# Fitting a minibinder to an archaeal muconolactone Delta-isomerase

The surface covered by this binder centered on a short helix with exposed hydrophobic side chains, flanked by loops and strands. It belonged to an archaeal muconolactone Delta-isomerase, and the binder was a helical protein of 73 residues. Nothing was measured in a lab: every structure was modelled, and every effect was called from a prediction of the interface.

Target sequence: MKFLILWSFKKIALTPDLVRAVLDMRAYAKRLKDDGKLEVHYHIVGRHGGAWILNVESNEELENLIAGMPVYNYAEYEIYPLTEMR

Starting binder: QISREEALELAFNFLEDISEIEPYDEEVSDKIAEGFDEFIEQVEKANPKDYKKLFAKLRRRVRRIIRKSRKKR

Computed backbone of the complex, before any changes:
């Protein structure tokens, strides 16, 4: 099952916790790529955020992977289920 | 001269840039976070004419932290 995730940072203060969360995102993304769960990811031009395509086995896995993002508490998320074009 | 908001935006852009270069272990991440925290405290106390200098100081401190972490690897 594939999902497009559009996420962007809320308007928030640059706290040490946010800084650490941002610095941890690359390692998280790499782990998900190595596990076959993150297919592609892009920076969204003109804002602080990204576009991720997740490949998961269930909605529970999708929720766990999104909630596991280091920046989870500092960002807003849009979730779009994807299927092949016919 | 830049505003407080512009200084914070520069810092956030810099944070995003360094986060995309390489992964950092917890010790290095903590040192970088301390650098940003000090920058925020300094901006809160400073005259806006000093914001660019404070940002340059942040960049030098963080680049030094990253350089030292590479020498240990």
């Amino acid at each position: 099952m594939k999902f497009l995730i559009l996420w962007s940072f809320k308007k928030i203060a640059l706290t040490p916790d946010l800084v650490r969360a941002v610095l941890d995102m690359r390692a998280y993304a790499k782990r998900l790529k190595d596990d076959g769960k993150l297919e592609v990811h892009y920076h969204i031009v003109g804002r602080h955020g990204g576009a991720w395509i997740l490949n998961v086995e269930s909605n529970e896995e999708l929720e766990n992977l999104i909630a596991g993002m280091p920046v989870y508490n500092y960002a807003e998320y849009e979730i779009y289920p994807l299927t092949e074009m016919r | 001269q830049i505003s407080r908001e512009e200084a914070l935006e520069l810092a956030f852009n810099f944070l995003e840039d360094i986060s995309e270069i390489e992964p950092y272990d917890e010790e290095v991440s903590d040192k970088i976070a301390e650098g940003f925290d000090e920058f925020i405290e300094q901006v809160e106390k400073a005259n806006p004419k000093d914001y660019k200098k404070l940002f340059a100081k942040l960049r030098r401190r963080v680049r030094r932290i990253i350089r030292k972490s590479r020498k240990k690897r």

The target helix carried P16, V19, R20, V22, L23 and R26, with L14 in the preceding loop and F9 and H48 alongside. The binder's first helix lay across this patch, with F12 against target F9, L14 and H48, and L15 against target V19, V22 and L23. Its second helix contributed I32, A33, F36 and I40, among others.

Each round made substitutions in the reference, the best binder up to that point, and was compared with it.

## The first helix and the patch around target H48

In round 1, F12→I/L15→A was predicted to make the binder hold the target far more loosely. Binder I12 kept the contact with target H48 but lost F9 and L14, while A15 left target V19 and only grazed V22 and L23. Both side chains had shrunk, probably leaving the hydrophobic patch poorly covered.

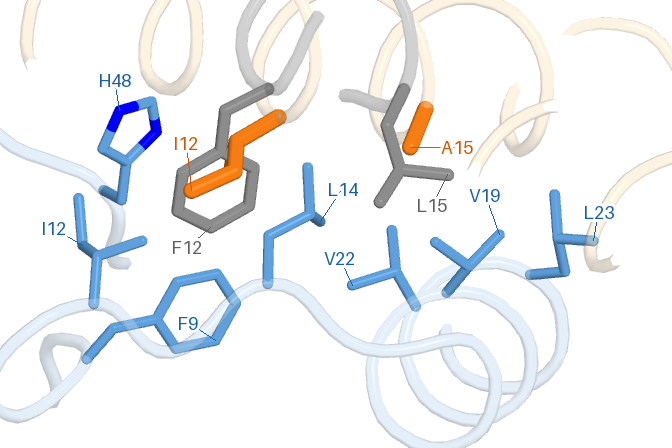
F12→I/L15→A near target F9, L14, V19, V22, L23 and H48, with old side chains in gray, new ones in orange and target residues in blue. Only one of the repeated predictions is pictured each time, with dashes for its possible hydrogen bonds; the text counts only contacts that most of the models share.

With E16→M/I21→E/D30→R in round 2, recognition of the target was expected to improve, and this became the reference. Binder E16 had hydrogen-bonded to target H48, whereas the flexible, nonpolar M16 packed against F9, V22 and H48. Binder N13 now made a hydrogen bond to that histidine, and F12 also reached target L18. Position 21 still only brushed target R26, and replacing D30 gave up a salt bridge to target R20. The added packing may have outweighed that loss, but no substitution was tested alone.

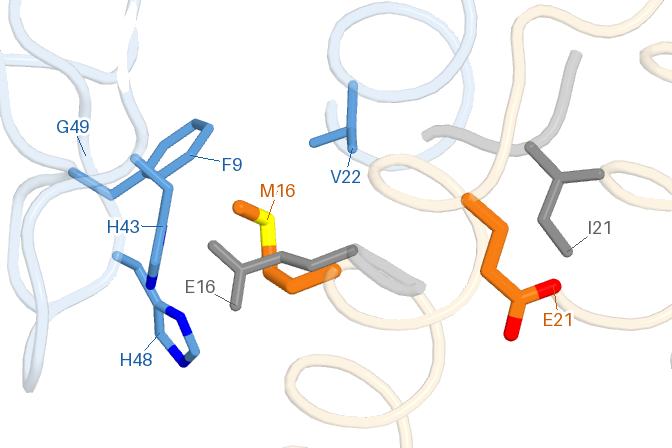
E16→M/I21→E, shown with target F9, V22, H43 and H48.

In silico, round 3's E5→A/F12→Y lowered affinity. Binder E5 had scarcely met target K11, so little contact was lost there. Y12 kept target L14, L18 and H48 but lost F9, suggesting that an added hydroxyl fitted awkwardly in this mostly nonpolar spot.

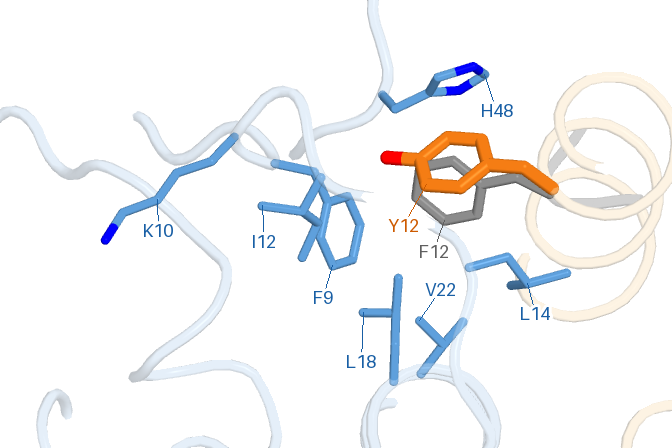
F12→Y among target F9, L14, L18 and H48.

## Along the target helix

Round 4's Y24→L/F36→I was judged likely to be very detrimental to binding. Binder position 24, in the loop between the helices, was at the fringe of the interface before and after, and I36 touched target V19 as F36 had. The contacts did little to explain the drop, though losing aromatic bulk may have disturbed the binder's own packing.

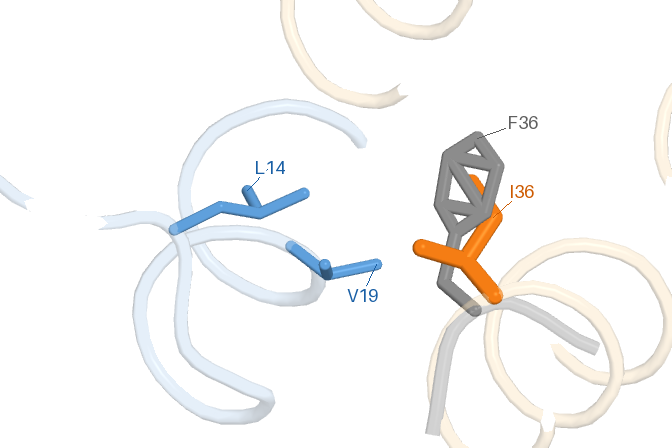
F36→I beside target L14 and V19.

In round 5, L8→N/S19→V gave a binder modelled to hold the target more tightly, and it became the reference. Binder S19 had hydrogen-bonded to target R26 through a backbone link, while the new valine packed against target V22, L23 and R26. Binder N8 settled against target L14, which L8 had only skimmed. The binder's loop also engaged R26, with backbone hydrogen bonds from E22 and P23 and packing from Y24. A small hydrophobic group plausibly suited this stretch of helix, although the gain belonged to the pair.

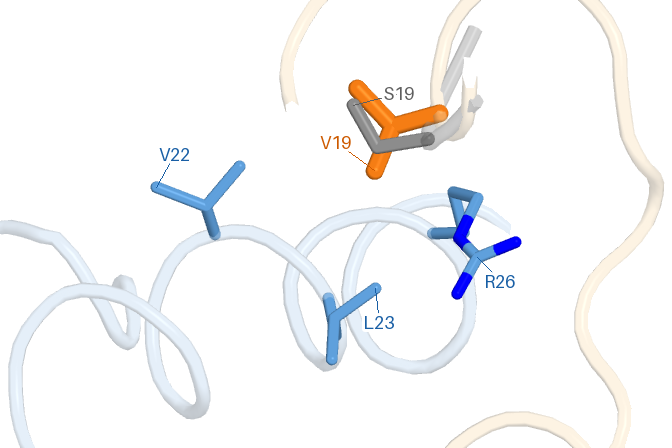
S19→V facing target V22, L23 and R26.

Once V19→L/I40→F was made in round 6, predicted recognition deteriorated. The longer leucine at binder position 19 kept target V22 and R26 but lost L23. In the second helix, F40 retained the contacts of I40 with target L14, T15 and P16 and added V19, while binder F39 lost target L14. Larger side chains may have shifted an already snug fit.

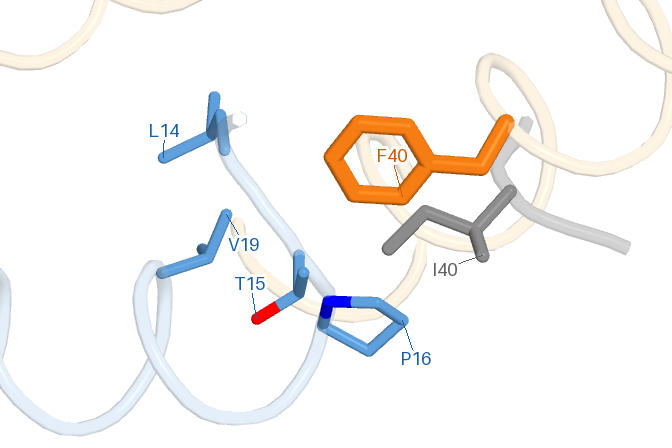
I40→F next to target L14, T15, P16 and V19.

Round 7's A33→E/Q42→A left computed affinity about where it was. Binder A33 had packed against target R20, and E33 added a salt bridge to it, but binder D37 lost its own bridge to the same arginine. One charge pair seemed simply to replace another. Position 42 had no lasting contact in either form.

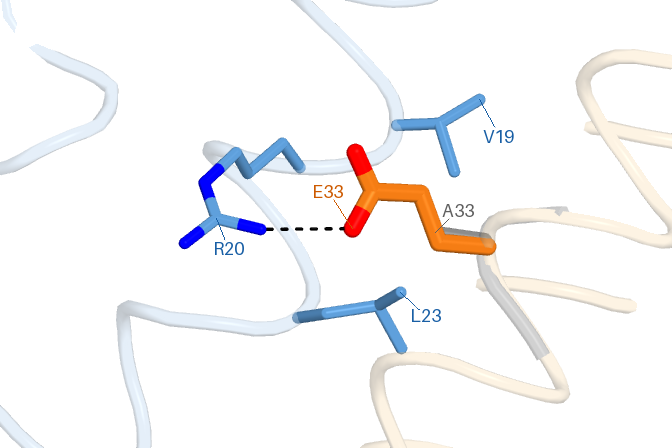
A33→E with target V19, R20 and L23.

In round 8, I18→D/Y24→V/I40→V was predicted to be strongly detrimental. Binder Y24 had rested on target R26 and A27, but V24 only grazed L23 and R26. V40 kept target L14 and lost T15 and P16, and the binder's V19 came away from target V22 and L23. Shorter side chains apparently uncovered both ends of the site. Position 18 had no steady target contact, though aspartate there could have destabilized the binder's helix.

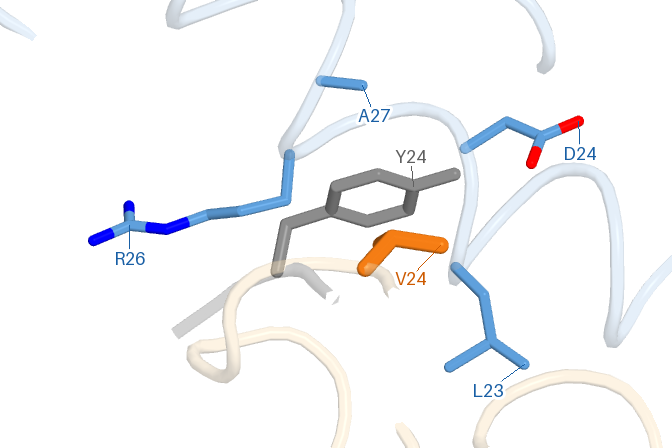
Y24→V near target L23, D24, R26 and A27.

## The hydrophobic center and its edges

With N13→Q/L15→F in round 9, the binder was expected to hold the target much more loosely. Binder Q13 preserved the hydrogen bond to target H48, and F15 added target L14 to the leucine's partners. However, binder F12 lost target F9, binder V19 lost target L23, and P23 lost its hydrogen bond to target R26. The ring may have crowded its neighbors out of place.

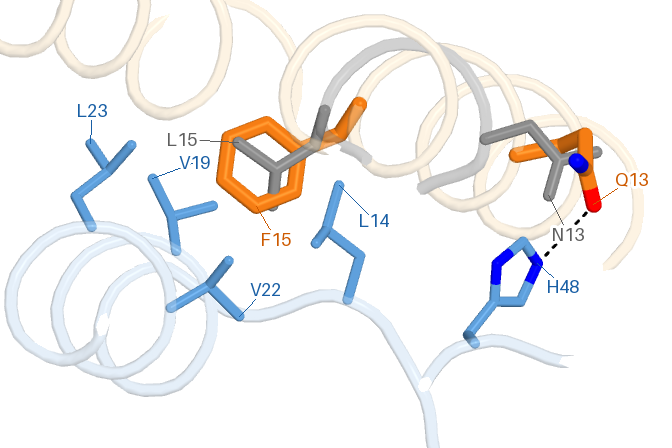
N13→Q/L15→F with target L14, V19, V22, L23 and H48.

After E20→S/F36→V in round 10, modelled recognition deteriorated sharply. Binder S20 still touched target H43, and V36 still touched target V19. Elsewhere, binder P23 lost its hydrogen bond to target R26 and F39 lost target L14. As in round 4, a smaller residue at 36 accompanied a large drop, hinting that the ring supported the surrounding structure.

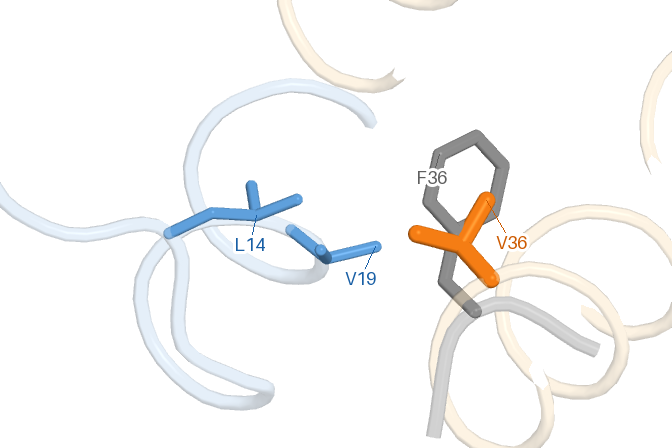
F36→V alongside target L14 and V19.

Round 11's M16→I/I18→W/S29→N lowered affinity in silico. Binder I16 kept target F9 and exchanged H48 for V22, while W18, like I18, found no steady partner. N29 kept the serine's hydrogen bond to target R26, and both packed on target L23 and bonded to its backbone. Yet the binder's V19 lost target V22 and L23, so the new contacts may have come at the expense of central packing.

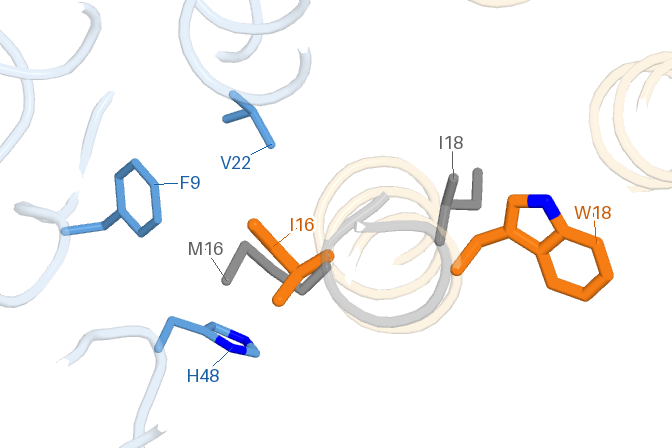
M16→I/I18→W, shown with target F9, V22 and H48.

## The second helix and the approach to target L14

D37→Y/F39→V/I40→F, in round 12, was likely to be highly detrimental to binding. Binder Y37 traded the salt bridge with target R20 for packing on P16, V39 no longer reached target L14, and F40 again added target V19. Binder E26 picked up a bridge to R20, but E22 and P23 lost their hydrogen bonds to target R26. Redistributing bulk on this helix seemed to unsettle the distant loop too.

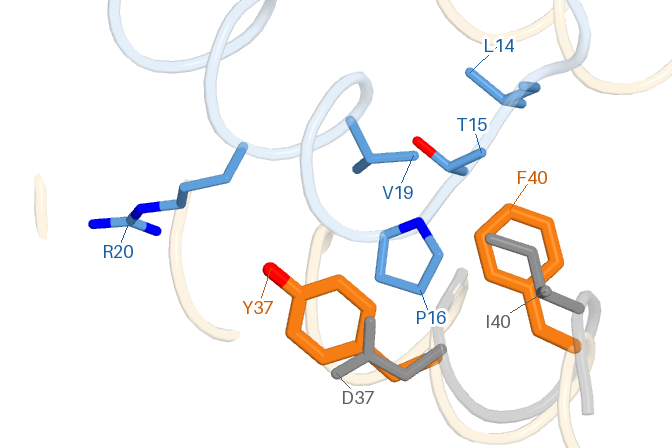
D37→Y/I40→F with target L14, T15, P16, V19 and R20.

For F36→G/D37→F in round 13, the prediction was far looser binding. The substitutions removed the ring that met target V19 and the charge that paired with target R20. No reliable binding pose emerged, so new contacts could not be read. Glycine favors helices poorly and could also have left a cavity.

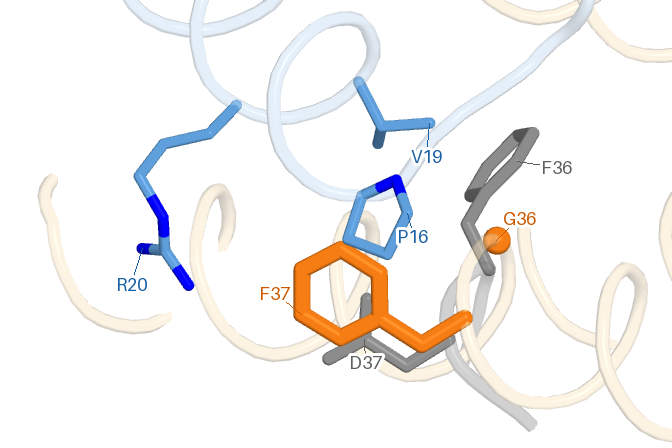
F36→G/D37→F in the region of target P16, V19 and R20.

With A11→F/D37→L in round 14, expected recognition fell steeply, again without a trustworthy pose. Binder A11, on the first helix, had sat just within reach of target L14, and there may have been no room for a ring. Leucine at 37 could not pair with the charge of target R20. Either change might have been responsible.

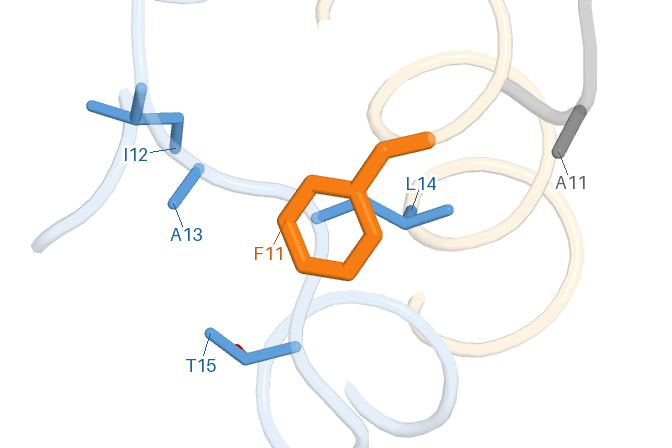
A11→F near target I12, A13, L14 and T15, with the variant laid onto the reference's pose.

## Binder positions 15 and 16 and their surroundings

In round 15, L15→I/M16→I did not appreciably alter computed affinity. Binder I15 kept target V22 and L23 while losing V19, and I16 packed against target F9 and H48 as methionine had. Hydrophobic residues of similar size appeared acceptable here, which suggested that isoleucine at 16 was not by itself the problem in round 11.

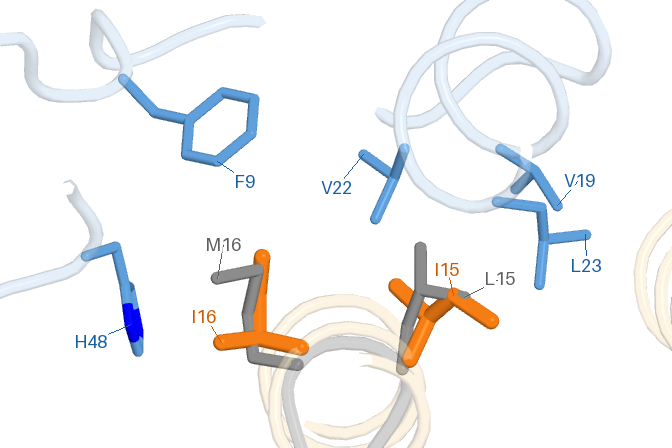
L15→I/M16→I against target F9, V19, V22, L23 and H48.

Round 16's M16→E/S29→T was likely neutral for binding. The restored binder E16 lost target F9 but hydrogen-bonded to H48, as did binder E9, while N13 let go. T29 kept the hydrogen bond to target R26 and added packing on R20 and L23. The salt bridge to R20 passed from binder D37 to E26. These exchanges may have balanced out, a caution against crediting methionine alone for round 2.

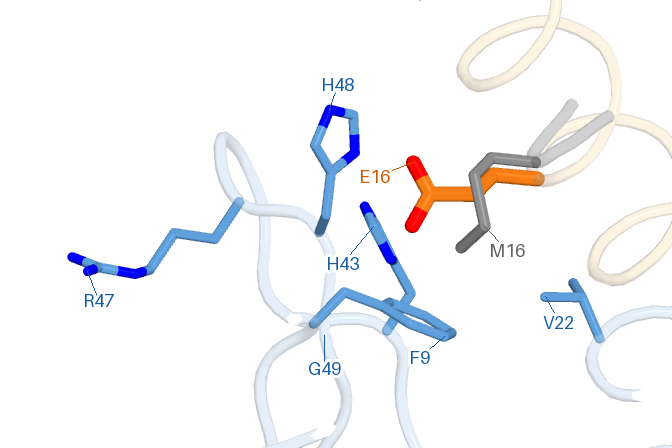
M16→E with target F9, V22, H43 and H48.

With L15→M/P23→E/Y24→M in round 17, the binder was modelled to hold the target far more loosely. Binder M15 lost target L23, E23 lacked the proline's backbone hydrogen bond to target R26, and M24 only brushed the surface where tyrosine had packed. Binder V19 and S29 also lost R26. Without proline's rigidity and tyrosine's broad ring, the loop probably no longer cradled that arginine.

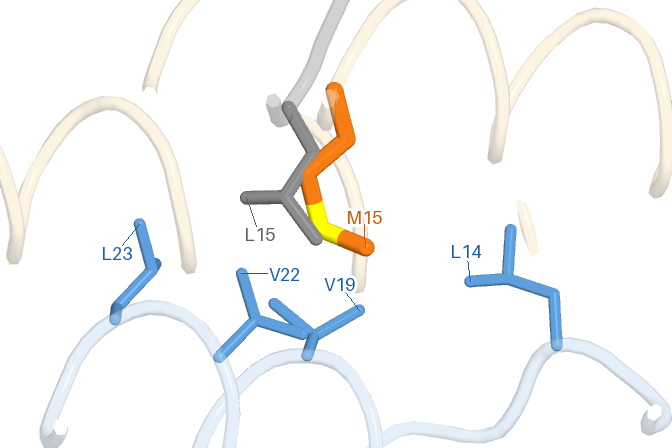
L15→M facing target L14, V19, V22 and L23.

## What the target wants from a binder

The best design was the reference from round 5, carrying L8→N/E16→M/S19→V/I21→E/D30→R. It was predicted to bind far better than the starting binder, with a confidently modelled interface.

Final binder: QISREEANELAFNFLMDIVEEEPYDEEVSRKIAEGFDEFIEQVEKANPKDYKKLFAKLRRRVRRIIRKSRKKR

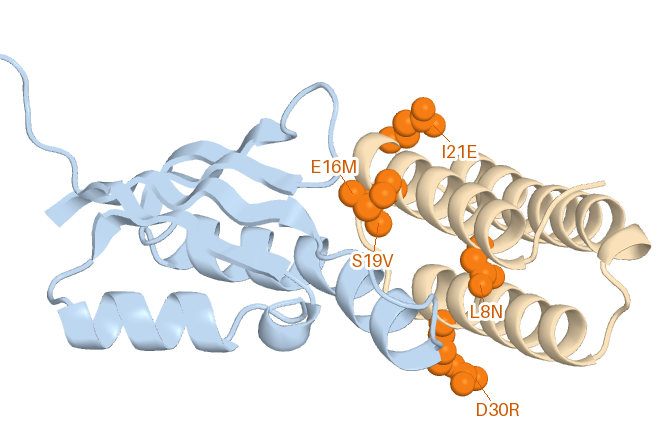
The final complex, with the target in pale blue, the binder in pale orange and side chains that differ from the start as orange spheres.

The predictions favored a closely fitted hydrophobic center. On the binder, that meant phenylalanine at 12 against target F9, L14, L18 and H48, leucine or isoleucine at 15, and valine at 19 against target V22, L23 and R26. On the second helix, they favored keeping I32 on target L23, F36 on target V19, and F39 and I40 around target L14. Position 16 accepted either a nonpolar side chain or glutamate, depending on its company.

At the edges, the favored designs kept binder P23 and Y24 around target R26, with serine or threonine at 29. They also offered a hydrogen bond to target H48 and, from round 5 on, an acidic partner for target R20, whose position could vary.

The changes to avoid were shrinking binder positions 12, 15, 24, 36 or 40, and adding aromatic bulk at 11, 15, 37 or 40. Because substitutions always came in groups, these preferences remained inferences, but extra contacts at one position repeatedly failed to make up for a disturbed fit nearby.